Sequence changes at the interface of a helical minibinder and a WYL domain-containing protein

The site considered here posed a mixed chemical problem. Its strands offered a greasy surface that rewards buried, nonpolar side chains, while the loops beside it carried acidic and basic groups close together, so that a charge placed to meet one partner could easily approach a like charge. The target was a WYL domain-containing protein, and the binder was a 63-residue helical minibinder. All structures and outcomes described below were computed; none was measured.

Target sequence: MNGLIAAAIEQRRLLKLVYSAGSRIVEPHVYGRTSDSKELLRCYQLAGESASRHRAGWKLLRARDVAAIEVLDVRFEPRAGYKPGDPAIRQVFARV

Starting binder sequence: SPEVREERSRLKREILPILRELFERGKISDRAAWRLIVRIASEPDPEALREAKERLREMARRN

The two are predicted to dock like this:
């Protein structure tokens, strides 16, 4: 379990993630574990440093693919229309 | 100063929704959104944040 991801969700702060396909800024909404023990982060991507193929929108990221995390001093409100209960995430560590 | 930190926090809360709207409307690029978010997160000067907010409001008023 990654404590920085969980804390950012609880505090509703943006995350800057170094991810396998480049850096992203996201609104982290749900973090938890799948039935096959993968840790997933449901987030809304606001911007990507070099992600021309990954525009804004909902993303489901593997925590294993996150190389570095910076919690930004910017808060967000949960997205309108966000629905709790992601079927992929069986055990929730944190949610907004 | 606690008063400066409070004002910066308030301004950031006002800026982010405007930025989200502009990005969803395609009015700013991924790179511009990235740079702006990184800048406002670390900006120590409330006046700079107020100016950024007004600039974003101006952009949002355009078609």
């Amino acid at each position: 379990m990654n404590g920085l991801i969980a804390a950012a969700i609880e505090q509703r702060r943006l995350l800057k993630l170094v991810y396998s396909a480049g850096s992203r800024i996201v609104e982290p909404h749900v973090y938890g574990r799948t039935s096959d023990s993968k840790e997933l982060l449901r987030c809304y991507q606001l911007a990507g440093e070099s992600a021309s193929r990954h525009r804004a929108g909902w993303k489901l990221l593997r925590a294993r693919d996150v190389a570095a995390i910076e919690v930004l001093d910017v808060r967000f409100e949960p997205r309108a229309g966000y629905k709790p209960g992601d079927p992929a995430i069986r055990q929730v560590f944190a949610r907004v | 100063s606690p008063e400066v930190r409070e004002e910066r926090s308030r301004l950031k809360r006002e800026i982010l929704p405007i930025l989200r709207e502009l990005f969803e409307r395609g009015k700013i690029s991924d790179r511009a959104a990235w740079r702006l978010i990184v800048r406002i997160a670390s900006e120590p000067d409330p006046e700079a944040l107020r100016e950024a907010k007004e600039r974003l409001r101006e952009m949002a008023r355009r078609n």

In the starting model, binder residues W34 and I37 covered the target's I25 and its strand neighbours, and A41 rested on the target's L72. On helix 1, binder L16 met the target's L14, F23 met A56, K12 paired with the acidic D73, and R20 paired with E27 while lying near the like-charged R79. Each round below altered the template, meaning the best design so far.

1. The first round combined three changes on helix 2 of the binder: R to H at position 31, V to A at position 38 and I to K at position 40. R31 had made slight contact with the target's E49 and V38 with its I25, while I40 had no steady partner. The modelled complex suggested that these changes, versus the template, greatly loosened binding to the target, and the template was kept. No reliable placement emerged, so the new contacts could not be read. The smaller A38 probably offered less nonpolar surface to I25.

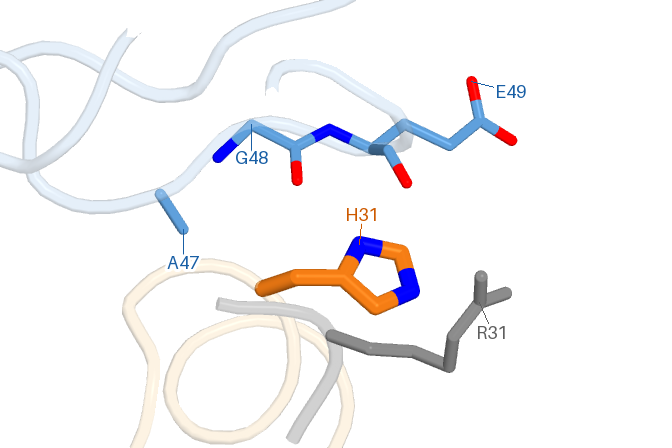
R31H in the binder, laid onto the earlier design's pose, near target residues A47, G48 and E49; the old side chain is gray, the new one orange and the target's residues blue. In every panel, a dashed line is a polar contact in that particular model; the description keeps to bonds found in a majority of the models.

2. The second round made the changes E to K at position 24, I to S at position 37 and A to G at position 41. In the template, E24 had grazed the target's Y44, I37 had packed against I25 and L46, and A41 had covered L72. With these changes made, binding to the target was predicted to be much poorer, and none was carried forward. The binder's position was left uncertain. A likely contributor was the loss of nonpolar surface at positions 37 and 41, though the three effects could not be separated.

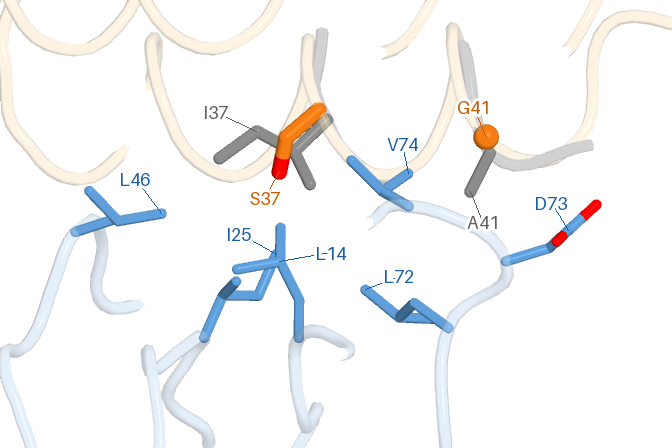
I37S and A41G in the binder, laid onto the earlier design's pose, near target residues I25, L46, L72 and V74.

3. The third round paired D to E at position 30 with I to S at position 40. D30 had lain at the edge of the target's loops, lightly touching A47, G48, A51, H54 and R55; I40 had no steady contact. The binder bearing both changes underperformed the template by a wide margin in the predictions, and the template stayed as it was. No dependable pose was obtained, and the earlier contacts did not explain so large a loss.

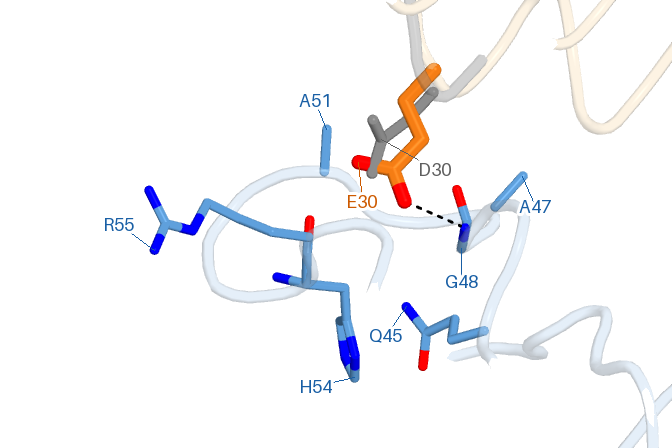
D30E in the binder, near target residues A47, G48, A51, H54 and R55.

4. The fourth round changed L to E at position 16 and E to D at position 24, both on helix 1. L16 had packed against the target's L14, and E24 had only grazed Y44. Following these changes, the binder was expected to bind the target far less tightly, so both were dropped. The model gave no trustworthy view of the new contacts. A charged E16 facing the nonpolar L14 was a plausible cause, but the accompanying change left this unproven.

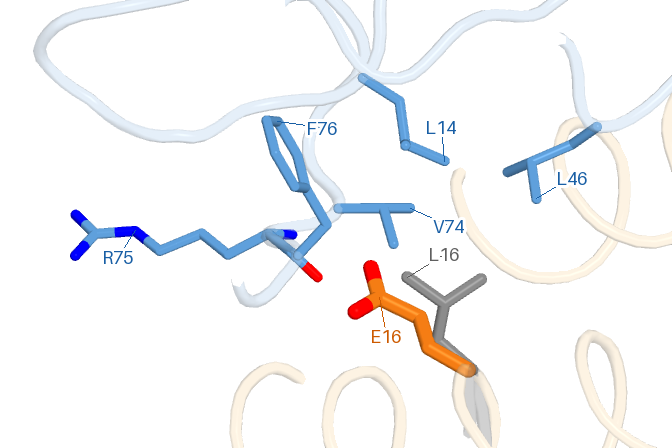
L16E in the binder, laid onto the earlier design's pose, near target residues L14, L46, V74 and F76.

5. The fifth round brought together R to K at position 31, A to P at position 33 and V to W at position 38. The old residues had made only light contacts, with the target's E49, A47 and I25 respectively. The modelled complex suggested that the trio, versus the template, loosened binding to the target severely, and the template was retained. The interface could not be placed with confidence. Proline tends to disrupt a helix and tryptophan is far bulkier than valine, so either may have contributed.

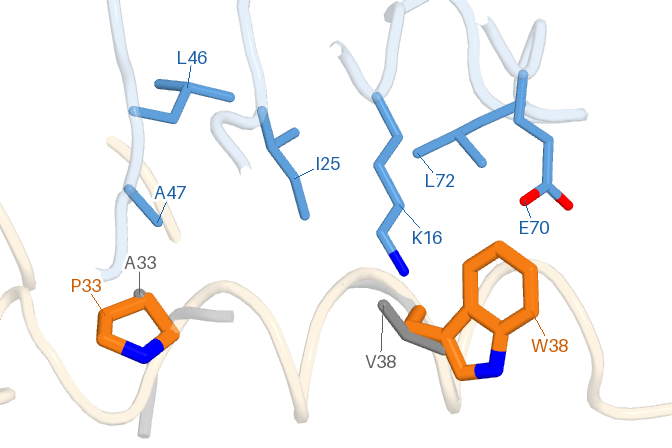
V38W and A33P in the binder, near target residues I25, L46, A47 and L72.

6. The sixth round changed S to R at position 9, R to A at position 13 and A to N at position 41. Neither S9 nor R13 had held a steady contact, whereas A41 had packed on the target's L72. With these changes made, binding to the target was predicted to be better, and all three entered the template. R9 formed a salt bridge with the target's D73, despite lying near the like-charged R75. N41 kept its contact with L72, added V74 and hydrogen-bonded to the backbone of D73; A13 only grazed R75. The added polar and charged partners probably helped, although W34 lost its contact with the target's K16.

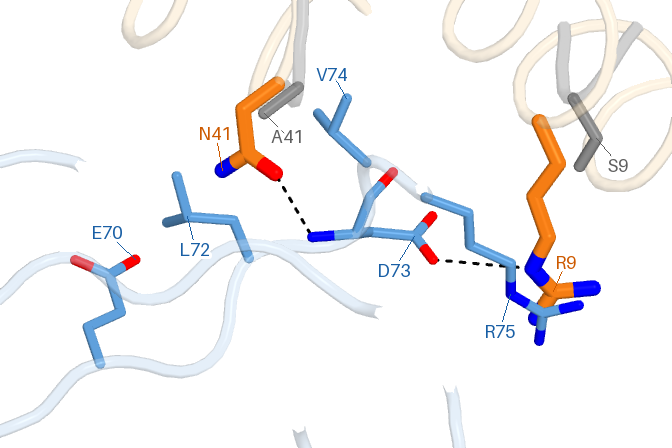
A41N and S9R in the binder, near target residues L72, D73, V74 and R75.

7. The seventh round changed L to A at position 16 and E to A at position 24. In the updated template, L16 packed against the target's L14, V74 and F76, and E24 formed a salt bridge with R79. The binder bearing both alanines was predicted to underperform the template by a large margin, and neither was adopted. Its pose was too uncertain to show what replaced those contacts. The likely cost was lost nonpolar surface at position 16, lost charge pairing at position 24, or both.

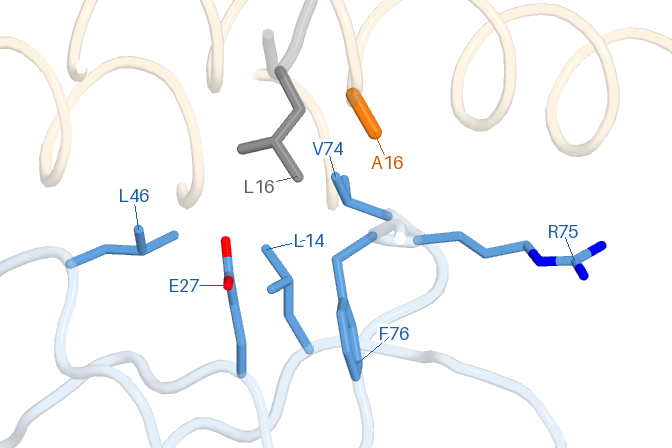
L16A in the binder, near target residues L14, V74, R75 and F76.

8. The eighth round changed W to F at position 34 and V to L at position 38. W34 had hydrogen-bonded to the target's S23 and packed on I25, A47, G48 and E49; V38 had merely brushed I25. Following these changes, the binder was expected to bind the target more tightly, and both were carried forward. F34 kept its packing and also lay against S23 and R24, while L38 now packed on I25 and L72. The larger nonpolar side chain at position 38 may have outweighed the lost hydrogen bonds, one from W34 and another from R31 to the backbone of E49, but the pair was not separated.

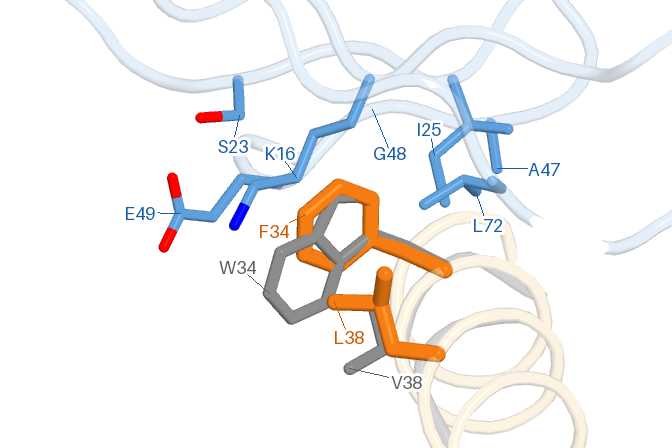
W34F and V38L in the binder, near target residues S23, I25, A47, G48, E49 and L72.

9. The ninth round changed R to N at position 9, E to K at position 24 and D to E at position 30. R9 had paired with the target's D73, E24 with R79, and D30 had packed on A47 and G48 while hydrogen-bonding to the backbone of G48. The modelled complex suggested that this set, versus the template, left binding to the target about the same, and the template was not altered. Both salt bridges disappeared, yet E30 kept the hydrogen bond to G48 and reached R55. Relief from the like charge of the target's R75 may have offset part of the loss at position 9.

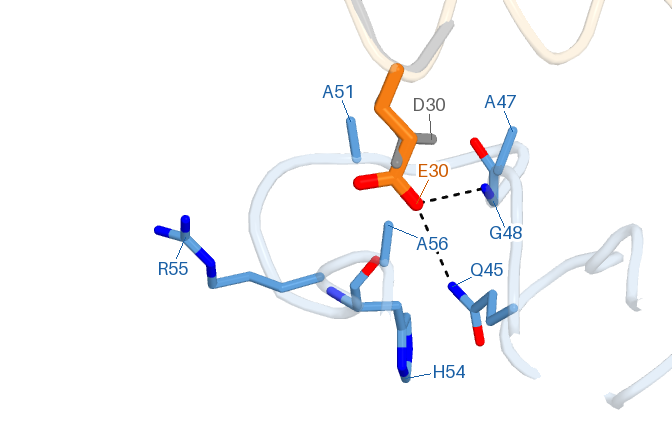
D30E in the binder, near target residues A47, G48, H54 and R55.

10. The tenth round changed D to F at position 30 and I to K at position 37. D30 had its contacts with the target's A47 and G48, and I37 was packed on I25 and L46. With these changes made, binding to the target was predicted to be much poorer, and the template was unchanged. The pose was not reliable enough to describe new contacts. Placing a charge at position 37, against two nonpolar target residues, was one probable problem.

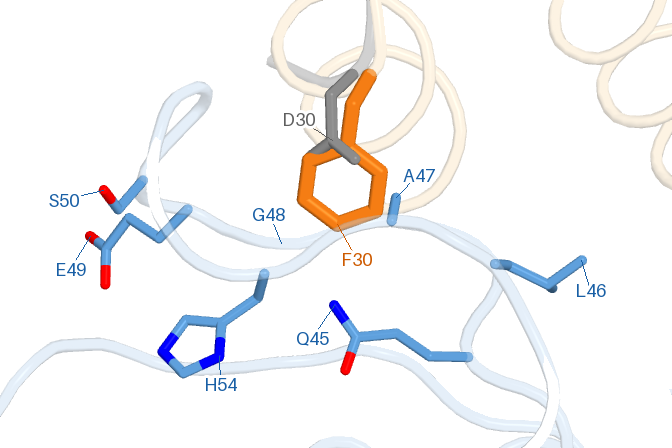
D30F in the binder, laid onto the earlier design's pose, near target residues A47, G48, E49 and H54.

11. The eleventh round changed R to A at position 9 and L to A at position 16. R9 had paired with the target's D73, and L16 had packed on L14, V74 and F76. The binder bearing both changes was predicted to fall far short of the template, which was kept. Here the new contacts were visible: A9 had no steady partner, and A16 only brushed V74 and R75. Since a set of changes that included loss of R9 had been tolerated in round 9, the smaller side chain at position 16 was the likelier main cause.

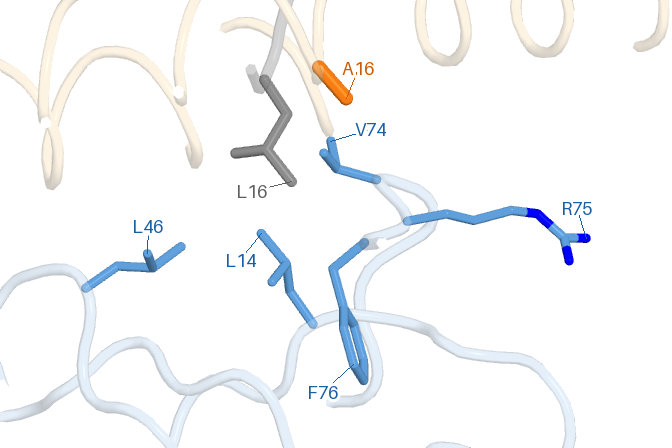
L16A in the binder, near target residues L14, V74, R75 and F76.

12. The twelfth round changed D to E at position 30, I to A at position 37 and N to V at position 41. D30 had held the target's G48, I37 had packed on I25 and L46, and N41 had packed on L72 and V74 while hydrogen-bonding to the backbone of D73. Following these changes, the binder was expected to bind the target far less tightly, and none was kept. No settled arrangement could be read. Because D30E had been tolerated in round 9, suspicion fell on the smaller A37 and the nonpolar V41, without distinguishing them.

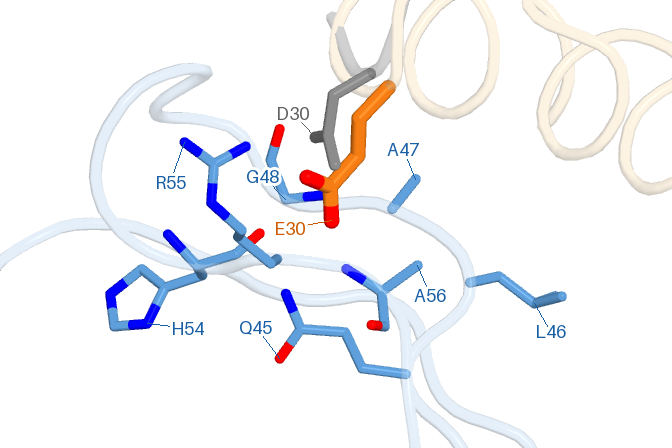
D30E in the binder, laid onto the earlier design's pose, near target residues A47, G48, H54 and R55.

13. The thirteenth round changed K to R at position 12 and P to K at position 17. K12 had paired with the target's D73 and packed on V74; P17 had no steady contact. The modelled complex suggested that the two changes, versus the template, tightened binding to the target, and both were carried forward. R12 preserved the salt bridge and the packing, while K17 formed a new salt bridge with the target's E77. That added pairing of opposite charges was the likeliest benefit.

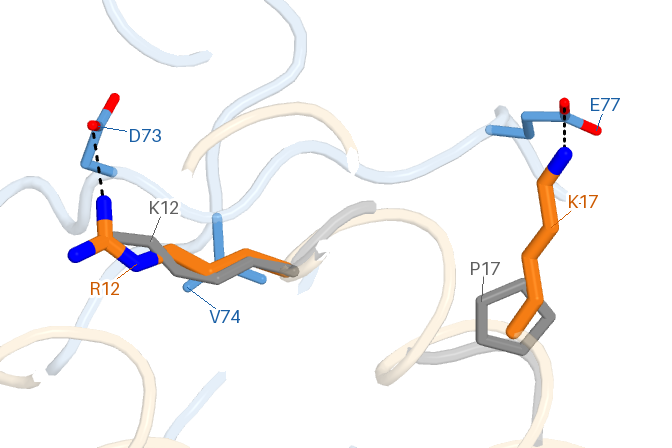
K12R and P17K in the binder, near target residues D73, V74 and E77.

14. The fourteenth round changed A to Q at position 32 and A to L at position 60, neither of which had touched the target steadily. With these changes made, binding to the target was predicted to be comparable, and the template stood. Neither new side chain gained a steady contact, consistent with positions outside the interface.

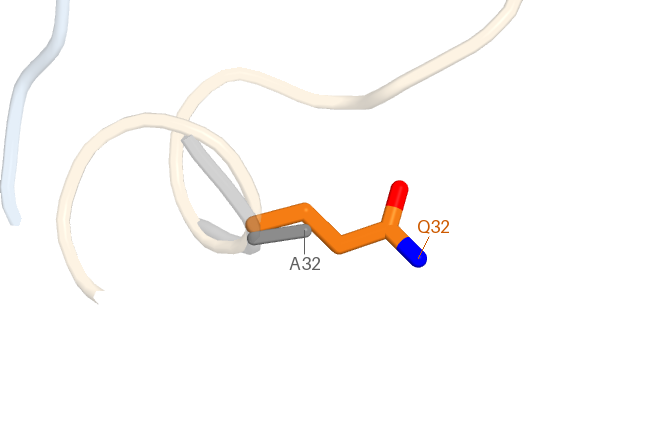
A32Q in the binder, with no target residue close enough to be drawn.

15. The fifteenth round changed R to Q at position 31 and A to T at position 33. R31 had lightly touched the target's G48 and E49, and A33 its A47. The binder bearing both changes was predicted to perform like the template, which was retained. Q31 still made only light contacts, now including A51, and T33 packed on A47; these modest shifts probably mattered little.

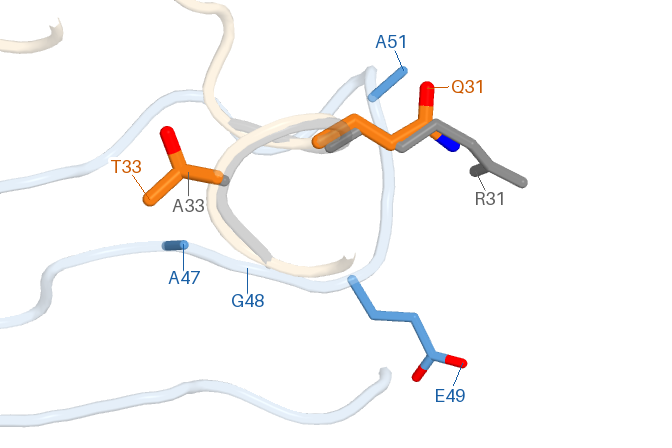
R31Q and A33T in the binder, near target residues A47, G48, E49 and A51.

16. The sixteenth round changed E to A at position 7 and S to K at position 42, two sites without steady target contacts. Following these changes, the binder was expected to bind the target about as tightly as the template, and neither was adopted. Both positions remained free of steady contact, which fits the small effect.

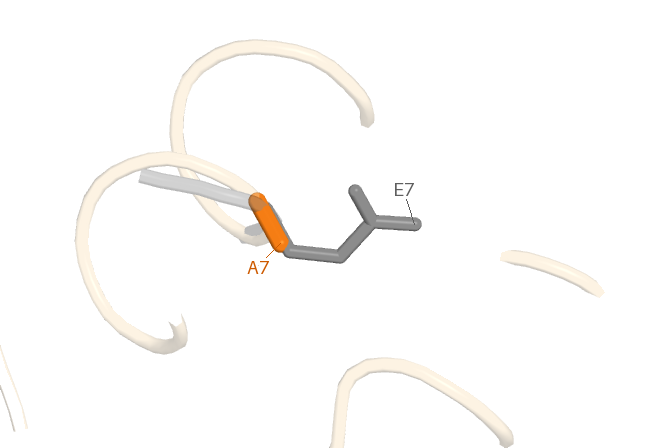
E7A in the binder, with no target residue close enough to be drawn.

17. The seventeenth round changed E to A at position 21 and again A to L at position 60. Neither old residue had a steady target contact. The modelled complex suggested that the pair, versus the template, did not appreciably change binding to the target, and the template was kept. The new residues also stood clear of the target.

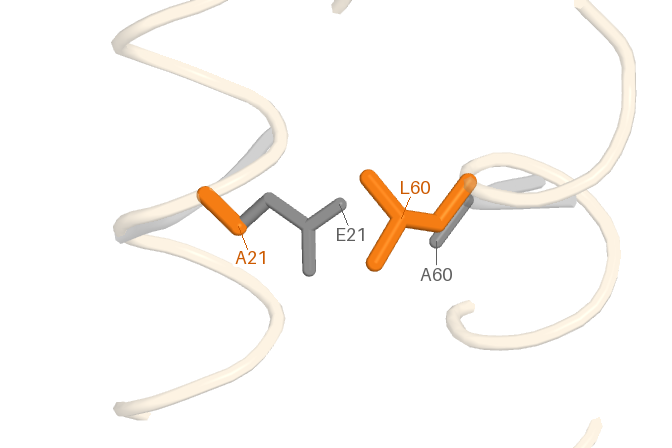
E21A and A60L in the binder, with no target residue close enough to be drawn.

The template from round 13 was therefore the best design overall, and was predicted to bind far better than the starting binder.

Final binder sequence: SPEVREERRRLRAEILKILRELFERGKISDRAAFRLILRINSEPDPEALREAKERLREMARRN

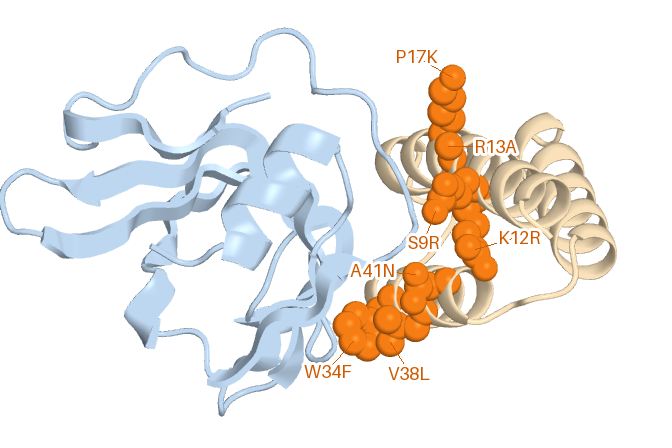
The whole final complex, with the target in pale blue, the binder in pale orange and the side chains that differ from the start as orange spheres.

Taken together, the predictions favored a nonpolar core bordered by matched charges. Binder position 16 appeared to need leucine against the target's L14, V74 and F76: glutamate and alanine there always accompanied large predicted losses. Position 37 favored isoleucine, since serine, lysine and alanine all appeared in failing sets. Phenylalanine at position 34 and leucine at position 38 were favored as a pair over the target's I25 and its neighbours. At position 41, asparagine combined packing on L72 with a hydrogen bond to the backbone of D73, whereas glycine and valine appeared only in poorer sets.

Around this core, the predictions favored basic side chains at positions 12 and 17, facing the target's acidic D73 and E77. Arginine at position 9 also met D73, but its tolerated replacement by asparagine suggested that this salt bridge was not essential. The same round suggested some freedom at position 24, despite its pairing with R79. R20 and F23 made contacts throughout but were never changed, so their importance remained untested.

The predictions advised against polar or charged residues at positions 16 and 37, and gave reason for caution with proline at position 33 and with polar replacements of I40, although companion changes left those last two cases unresolved. Changes at positions 7, 21, 32, 42 and 60, away from the target, offered little predicted gain.